The target is a blue (type 1) copper domain protein from Bacillota: MIPRPVPAAPTRMAPAPRRRSACRLAAVLAAASLLAAGCTPRSWGPRTLTVAMTPDFAFQPRELAVKPGETVRIVLINRDDRLPHELRSGGRLGPDLRLAPGERREWQWTAPAEPGAIVFWCGMPGHRKNGMAGRVVVRASP

The starting design was an 85-residue minibinder: QEYTFYLEGAGTYEIKAKILYELQVAIFEIAKDEGYEYYSDYGYSPDTLSFKKGKKKVLVDLDEKTVKVIDENGKEKTYSLPPNQ

A model of the two together, with the target as the first chain:
């Protein structure tokens, strides 16, 4: 028999993903608790740089600064509870990573000795085109 | 905006989304519910969402607004995500 599944298969309106989920409150002022104080002189060991990936197709912050040769602990957090996001740099900030919704990863990374910028972006389709990119600037002290 | 998302073996889903984020979330949730897993194609398709379930694949081209399904035998068929009304 040829019940060939047609392109327009039977209409199972199973969970029509309707906009009922737009209850994603724009009014959430995420008063992120105390941010890591990356410049506090009380730090023992590498300074921590925290980067969040958000539902707004953004890295927060979009720009970070490090000194040449500096070793830092990078904490990457996907603060989107619904989509994965990626940190891609072509391996220049450590491994290229994809984080599941809500996932957190961390690693140590040593900046190059040469001043310059390292671009990073989200490799999920359309995200970079919609502005999901940032950079780490390697620069000497002021 | 209204979209139609077809999955081989599961049928057609209607999606209402105003922005890219909502469309992607709906596609991910539907694909996951139907047992598909997202995978990255790092080659040349920065605007394509790629999902697989065994040998079956679904490739959603967000720029061309198409859905390509590839069945267990490697046969391909292409459907549209409808444009805005």
């Amino acid at each position: 028999m040829i019940p060939r599944p047609v392109p327009a298969a039977p209409t199972r309106m199973a969970p029509a993903p309707r906009r009922r989920s737009a209850c994603r409150l724009a009014a959430v002022l995420a008063a992120a608790s105390l941010l890591a104080a990356g410049c506090t002189p009380r730090s023992w060991g590498p300074r921590t740089l925290t980067v969040a990936m958000t539902p707004d197709f953004a890295f927060q912050p979009r720009e970070l600064a490090v000194k040449p040769g500096e070793t830092v602990r990078i904490v990457l957090i996907n603060r989107d509870d619904r989509l994965p996001h990626e940190l891609r740099s072509g391996g220049r900030l450590g491994p290229d990573l994809r984080l599941a919704p809500g996932e957190r990863r961390e690693w140590q990374w040593t900046a190059p000795a040469e001043p310059g910028a390292i671009v990073f972006w989200c490799g999920m389709p359309g995200h970079r085109k919609n502005g999901m990119a940032g950079r780490v600037v390697v620069r000497a002290s002021p | 905006q209204e979209y139609t998302f077809y999955l081989e073996g599961a049928g057609t889903y209607e999606i209402k989304a105003k922005i890219l984020y909502e469309l992607q979330v709906a596609i991910f949730e539907i694909a996951k519910d139907e047992g598909y897993e997202y995978y990255s194609d790092y080659g040349y398709s920065p605007d394509t969402l790629s999902f697989k379930k065994g040998k079956k694949k679904v490739l959603v081209d967000l720029d061309e607004k198409t859905v390509k399904v590839i069945d267990e035998n490697g046969k391909e068929k292409t459907y549209s995500l409808p444009p805005n009304q």

The site lay mostly on target loops. The binder's first helix covered a hydrophobic patch formed by the target's Phe57, Leu83, Pro84 and Met124, while the target's Asp80, Arg82, Arg98 and Lys129 offered charged partners nearby. All structures and binding changes described here were predicted by computation, and none was observed experimentally. Each candidate was compared with the parent sequence, meaning the best design up to that point.

The first candidate changed glutamate 29 to glutamine and serine 40 to tyrosine, and predicted binding was reduced. On the binder's helix, Gln29 lost the salt bridge to target Arg82. In a binder loop, Tyr40 hydrogen-bonded to target Arg88, whereas serine had reached Arg98. Either edit could have been responsible, and neither was kept.

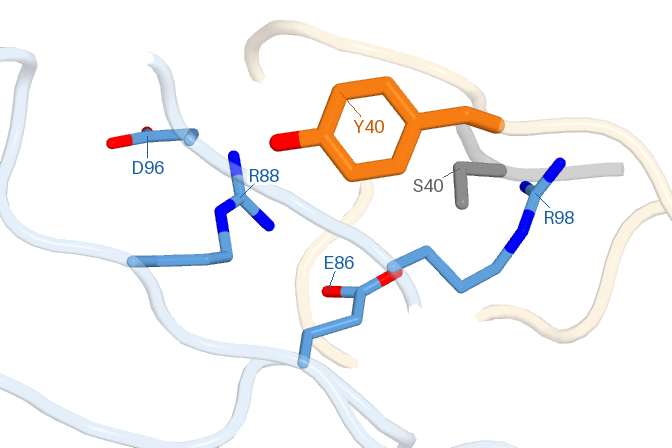
Serine 40 (gray) to tyrosine (orange), with target Glu86, Arg88 and Arg98 in blue. Throughout, dashed lines are the polar contacts of just the one model drawn; the text follows the consensus of the predictions, so the two can differ.

Changing glutamate 14 to arginine and valine 25 to glutamate was predicted to be very harmful. Binder Glu14 had made no stable contact, but Val25 had rested against target Arg82 and Leu83. A carboxylate may be costly beside leucine, although this rejected candidate could not be placed reliably enough to tell.

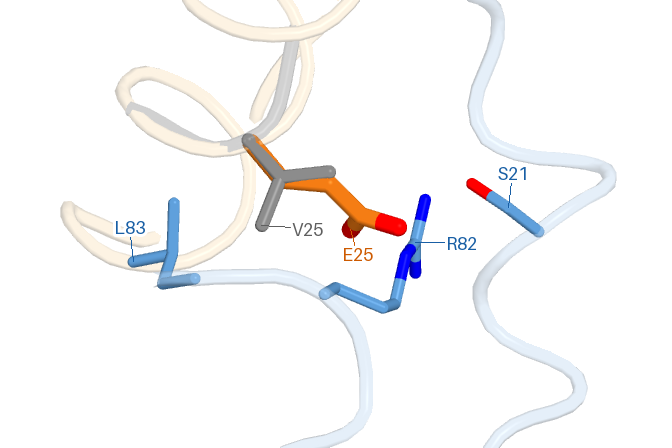
Valine 25 to glutamate, overlaid on the parent's pose beside target Arg82 and Leu83.

With glutamate 29 to aspartate and glutamate 64 to lysine, predicted binding was essentially unchanged. The binder shifted, and its shorter Asp29 only grazed target Arg82, suggesting that the salt bridge was not indispensable. Binder loop position 64 had no lasting partner either way. The parent sequence stood.

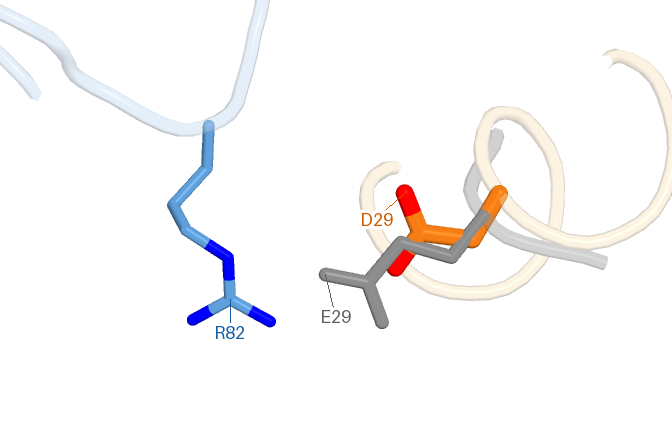
Glutamate 29 to aspartate, beside target Arg82.

Isoleucine 30 to valine with aspartate 63 to glutamate was predicted to be harmless, though it was not adopted. Binder position 30 stayed out of contact, and the longer acid at 63 still paired with target Lys129. As the binder moved, its Leu62 left target Pro125, its Tyr21 met target Arg82, and its Glu22 replaced Glu29 as that arginine's salt-bridge partner, perhaps balancing the losses.

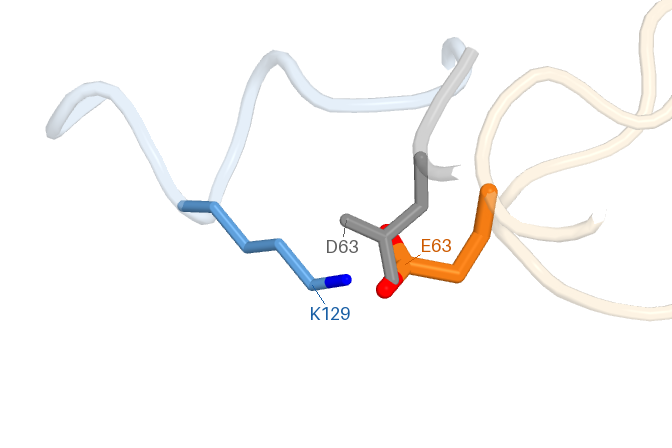
Aspartate 63 to glutamate, beside target Lys129.

Glycine 11 to leucine and tyrosine 38 to threonine together reduced predicted binding and were discarded. Binder strand position 11 made no steady contact before or after. The loop residue Tyr38 had lain against target Arg98 and Met124, whereas threonine merely brushed Arg98. New contacts elsewhere, including a hydrogen bond from the binder's Tyr39 backbone to Arg98, apparently did not make up for the ring.

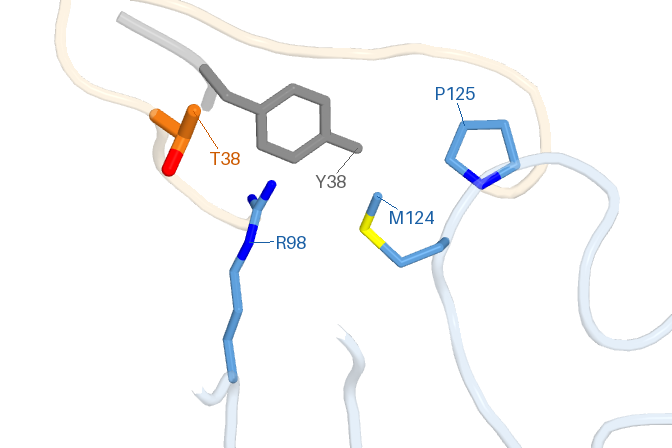
Tyrosine 38 to threonine, with target Arg98, Met124 and Pro125.

Serine 40 to aspartate and tyrosine 79 to phenylalanine left predicted binding about the same. Binder Asp40 traded a hydrogen bond for salt bridges to target Arg88 and Arg98, but it also approached target Glu86, so repulsion may have offset attraction. Binder strand position 79 did not engage the target. Neither edit was retained.

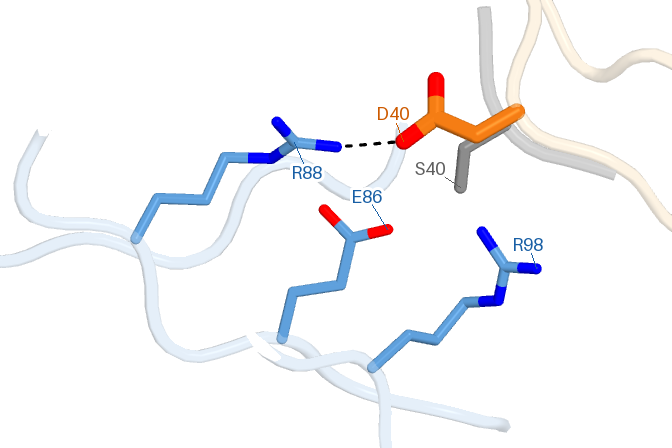
Serine 40 to aspartate, with the parent overlaid on the new pose near target Glu86, Arg88 and Arg98.

Next came threonine 12 to tyrosine and glutamate 14 to tryptophan, a pair predicted to be harmful and set aside. The pose moved, but neither of these positions on the binder's second strand held a stable contact before or after, so the contacts left the loss unexplained.

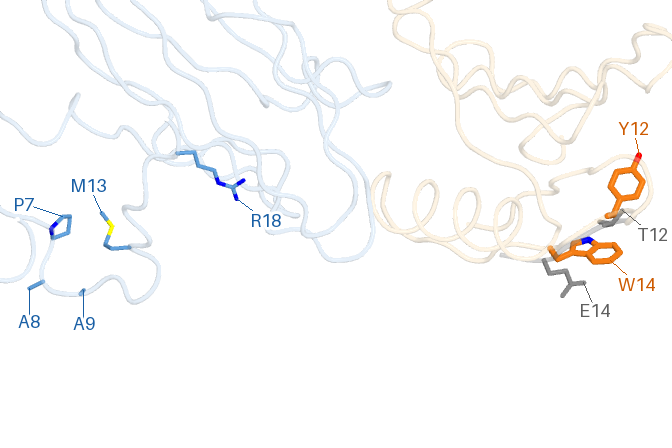
Threonine 12 to tyrosine and glutamate 14 to tryptophan, with target Pro7, Met13 and Arg18.

For tyrosine 6 to leucine with valine 25 to tyrosine, predicted binding fell, and the parent sequence remained. Binder strand position 6 was outside the interface. Binder Tyr25 still touched target Arg82 but lost Leu83, and the binder's Glu29 salt bridge broke. The ring may have been too bulky for the space valine had occupied.

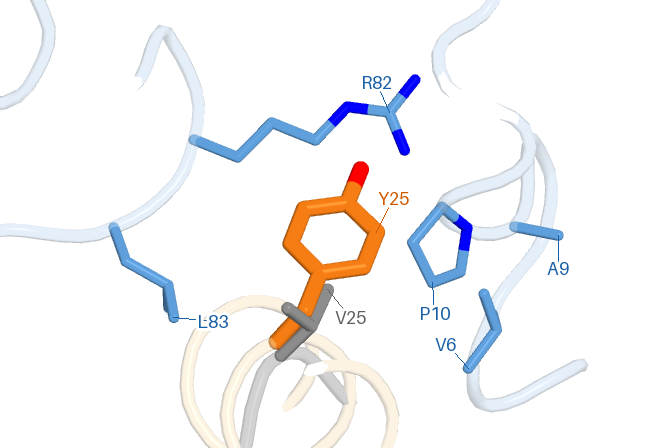
Valine 25 to tyrosine, with the parent overlaid on the new pose near target Arg82 and Leu83.

Editing leucine 20 to glutamine and tyrosine 21 to asparagine was predicted to be harmful. Binder Leu20 had covered target Phe57, while glutamine only skimmed Pro125, Gly126 and Asn130. Binder Tyr21 had contacted target Pro55, Phe57 and Leu83 and hydrogen-bonded to Asp80, while asparagine kept only Phe57. The amides probably offered this patch too little nonpolar surface, and both were dropped.

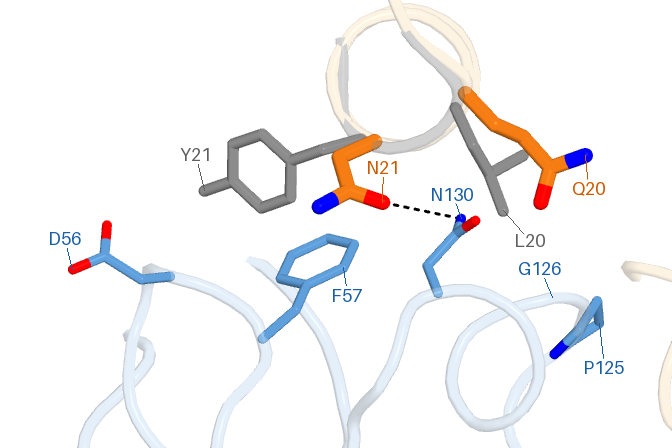
Leucine 20 to glutamine and tyrosine 21 to asparagine, with the parent overlaid on the new pose near target Phe57, Pro125 and Asn130.

After tyrosine 21 to arginine and aspartate 47 to tyrosine, predicted binding was roughly unchanged. Binder Arg21 preserved packing with target Pro55 and Phe57 and formed a salt bridge to Asp80, so a long side chain with a polar tip could apparently stand in for tyrosine. In a binder loop, Tyr47 exchanged the salt bridge to target Lys129 for packing against Gly126 and Lys129. The parent sequence was kept.

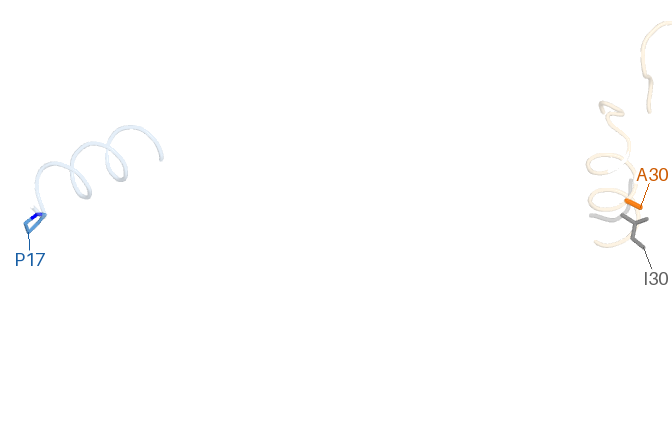
Tyrosine 21 to arginine is considered with its structure below, after a separate candidate carrying isoleucine 30 to alanine, drawn here with target Pro17.

Just before that candidate, glutamate 8 to tyrosine and isoleucine 30 to alanine had been tried on the same parent sequence, and were predicted to be harmless but not kept. Neither binder position had a steady partner. Binder Ala17 reached target Phe57, and binder Glu22 again took over target Arg82 from Glu29, suggesting that either acid could serve.

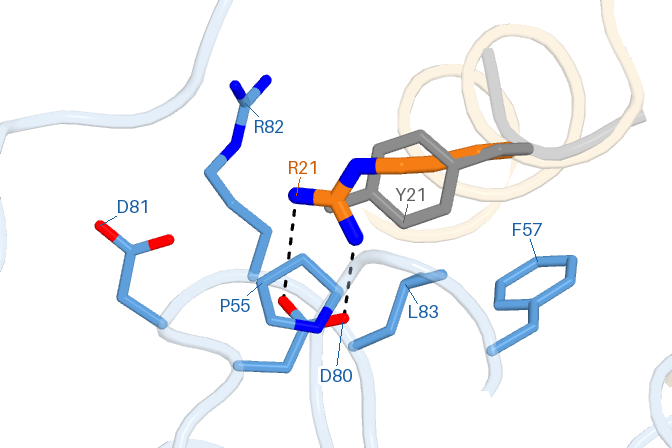
Tyrosine 21 to arginine, with the parent overlaid on the new pose near target Pro55, Phe57 and Asp80.

Threonine 12 to serine with tyrosine 38 to glutamine sharply reduced predicted binding and was rejected. No reliable pose emerged. Binder Thr12 had lacked stable contacts, so the likelier cause was removing the Tyr38 ring from target Arg98 and Met124, consistent with the earlier threonine edit there.

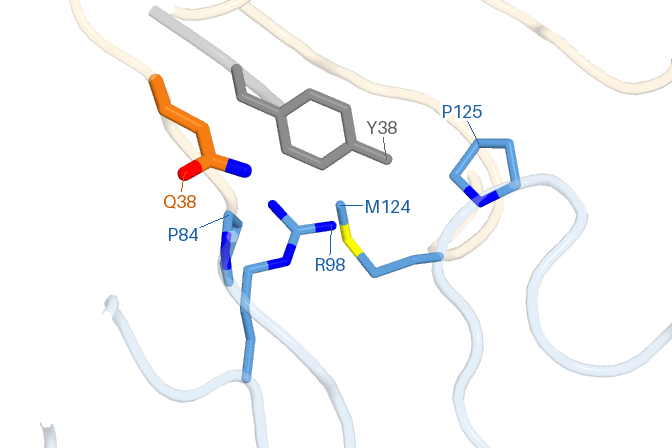
Tyrosine 38 to glutamine, with target Pro84, Arg98 and Met124.

Glutamate 14 to leucine and glycine 43 to serine improved predicted binding, giving a new parent sequence. Neither position contacted the target steadily, but binder Tyr42 gained a hydrogen bond to target Arg88. Serine is less flexible than glycine and may have settled that loop, although the two edits were not separated.

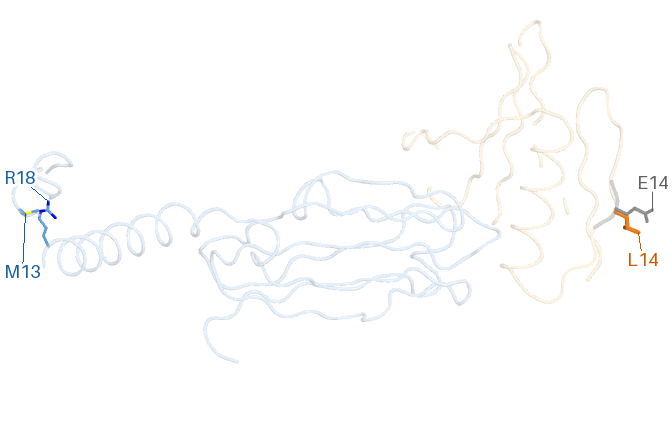
Glutamate 14 to leucine, with target Met13 and Arg18.

Serine 40 to threonine with valine 69 to asparagine was predicted to be helpful, and both were carried forward. In the parent sequence, Ser40 had hydrogen-bonded to target Glu86 and Arg98, while threonine kept only the bond to Arg98. Binder strand position 69 remained out of contact, so the contacts did not account for the gain.

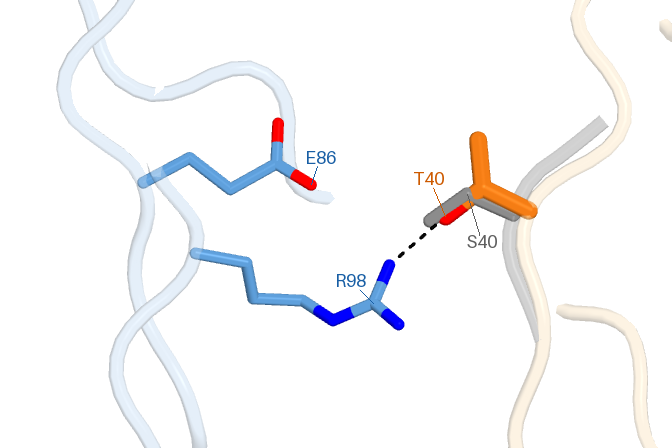
Serine 40 to threonine, with the parent overlaid on the new pose near target Glu86 and Arg98.

With glutamate 29 to tryptophan and aspartate 47 to tryptophan, predicted binding was reduced. Binder Trp29 lay against target Ala9 and Pro10 and hydrogen-bonded to the Arg82 backbone, while binder Trp47 leaned on target Gly126 and Lys129. Both original salt bridges vanished, and binder Phe28 and Leu62 left target Met124 and Pro125, respectively. These losses seemingly outweighed the added contacts, and the edits were discarded.

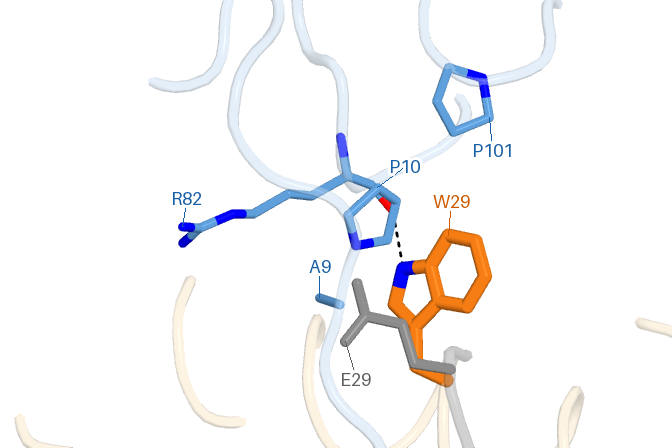
Glutamate 29 to tryptophan, with target Ala9, Pro10 and Arg82.

Changing glutamate 29 to aspartate and proline 83 to alanine improved predicted binding, and both edits were kept. Binder Asp29 maintained the salt bridge to target Arg82, while binder loop position 83 had no stable contact. Aspartate had brought no gain in an earlier pairing, so the benefit could have come from alanine or from the altered background.

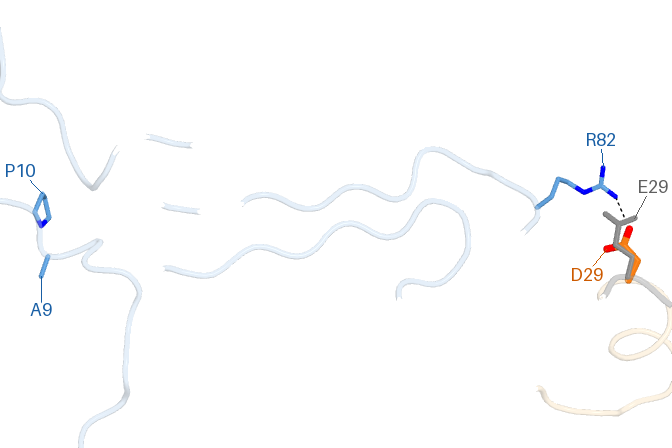
Glutamate 29 to aspartate, with target Ala9, Pro10 and Arg82.

This candidate was the best overall, with a confidently modelled interface and predicted binding greatly improved over the start. It carried Leu14, Asp29, Thr40, Ser43, Asn69 and Ala83: QEYTFYLEGAGTYLIKAKILYELQVAIFDIAKDEGYEYYTDYSYSPDTLSFKKGKKKVLVDLDEKTVKNIDENGKEKTYSLPANQ

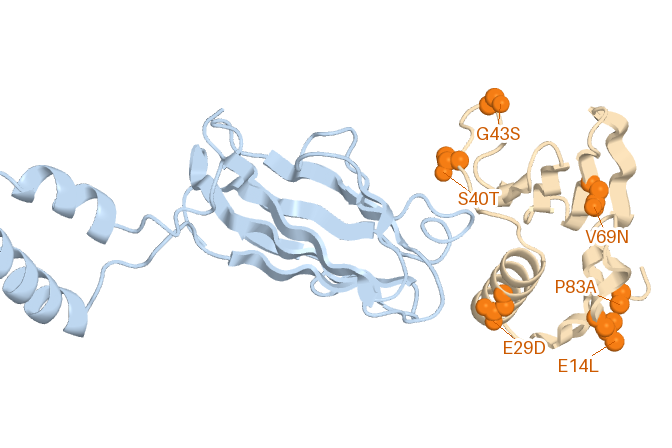
The final complex, with the target pale blue, the binder pale orange and side chains that differ from the start as orange spheres.

For this target, the predictions favored a binder helix with largely nonpolar side chains at 20, 25 and 28 covering the target's Phe57, Leu83, Pro84 and Met124. Binder position 21 suited a long side chain able both to pack and to reach target Asp80, as tyrosine and arginine did. Binder Gln24 hydrogen-bonded to target His127 and the Pro125 backbone, though, like Phe28, it was never edited.

Around that helix, the predictions favored an aromatic ring at binder position 38, a small hydrogen-bonding residue at 40, Tyr42 against target Arg88, and acids at 29 and 47 facing target Arg82 and Lys129, although neither salt bridge appeared essential. Because edits came in pairs, the warnings are inferences: the predictions disfavored amides at both 20 and 21, an acid or a large ring at 25, smaller polar residues at 38, and tryptophans in place of both acids.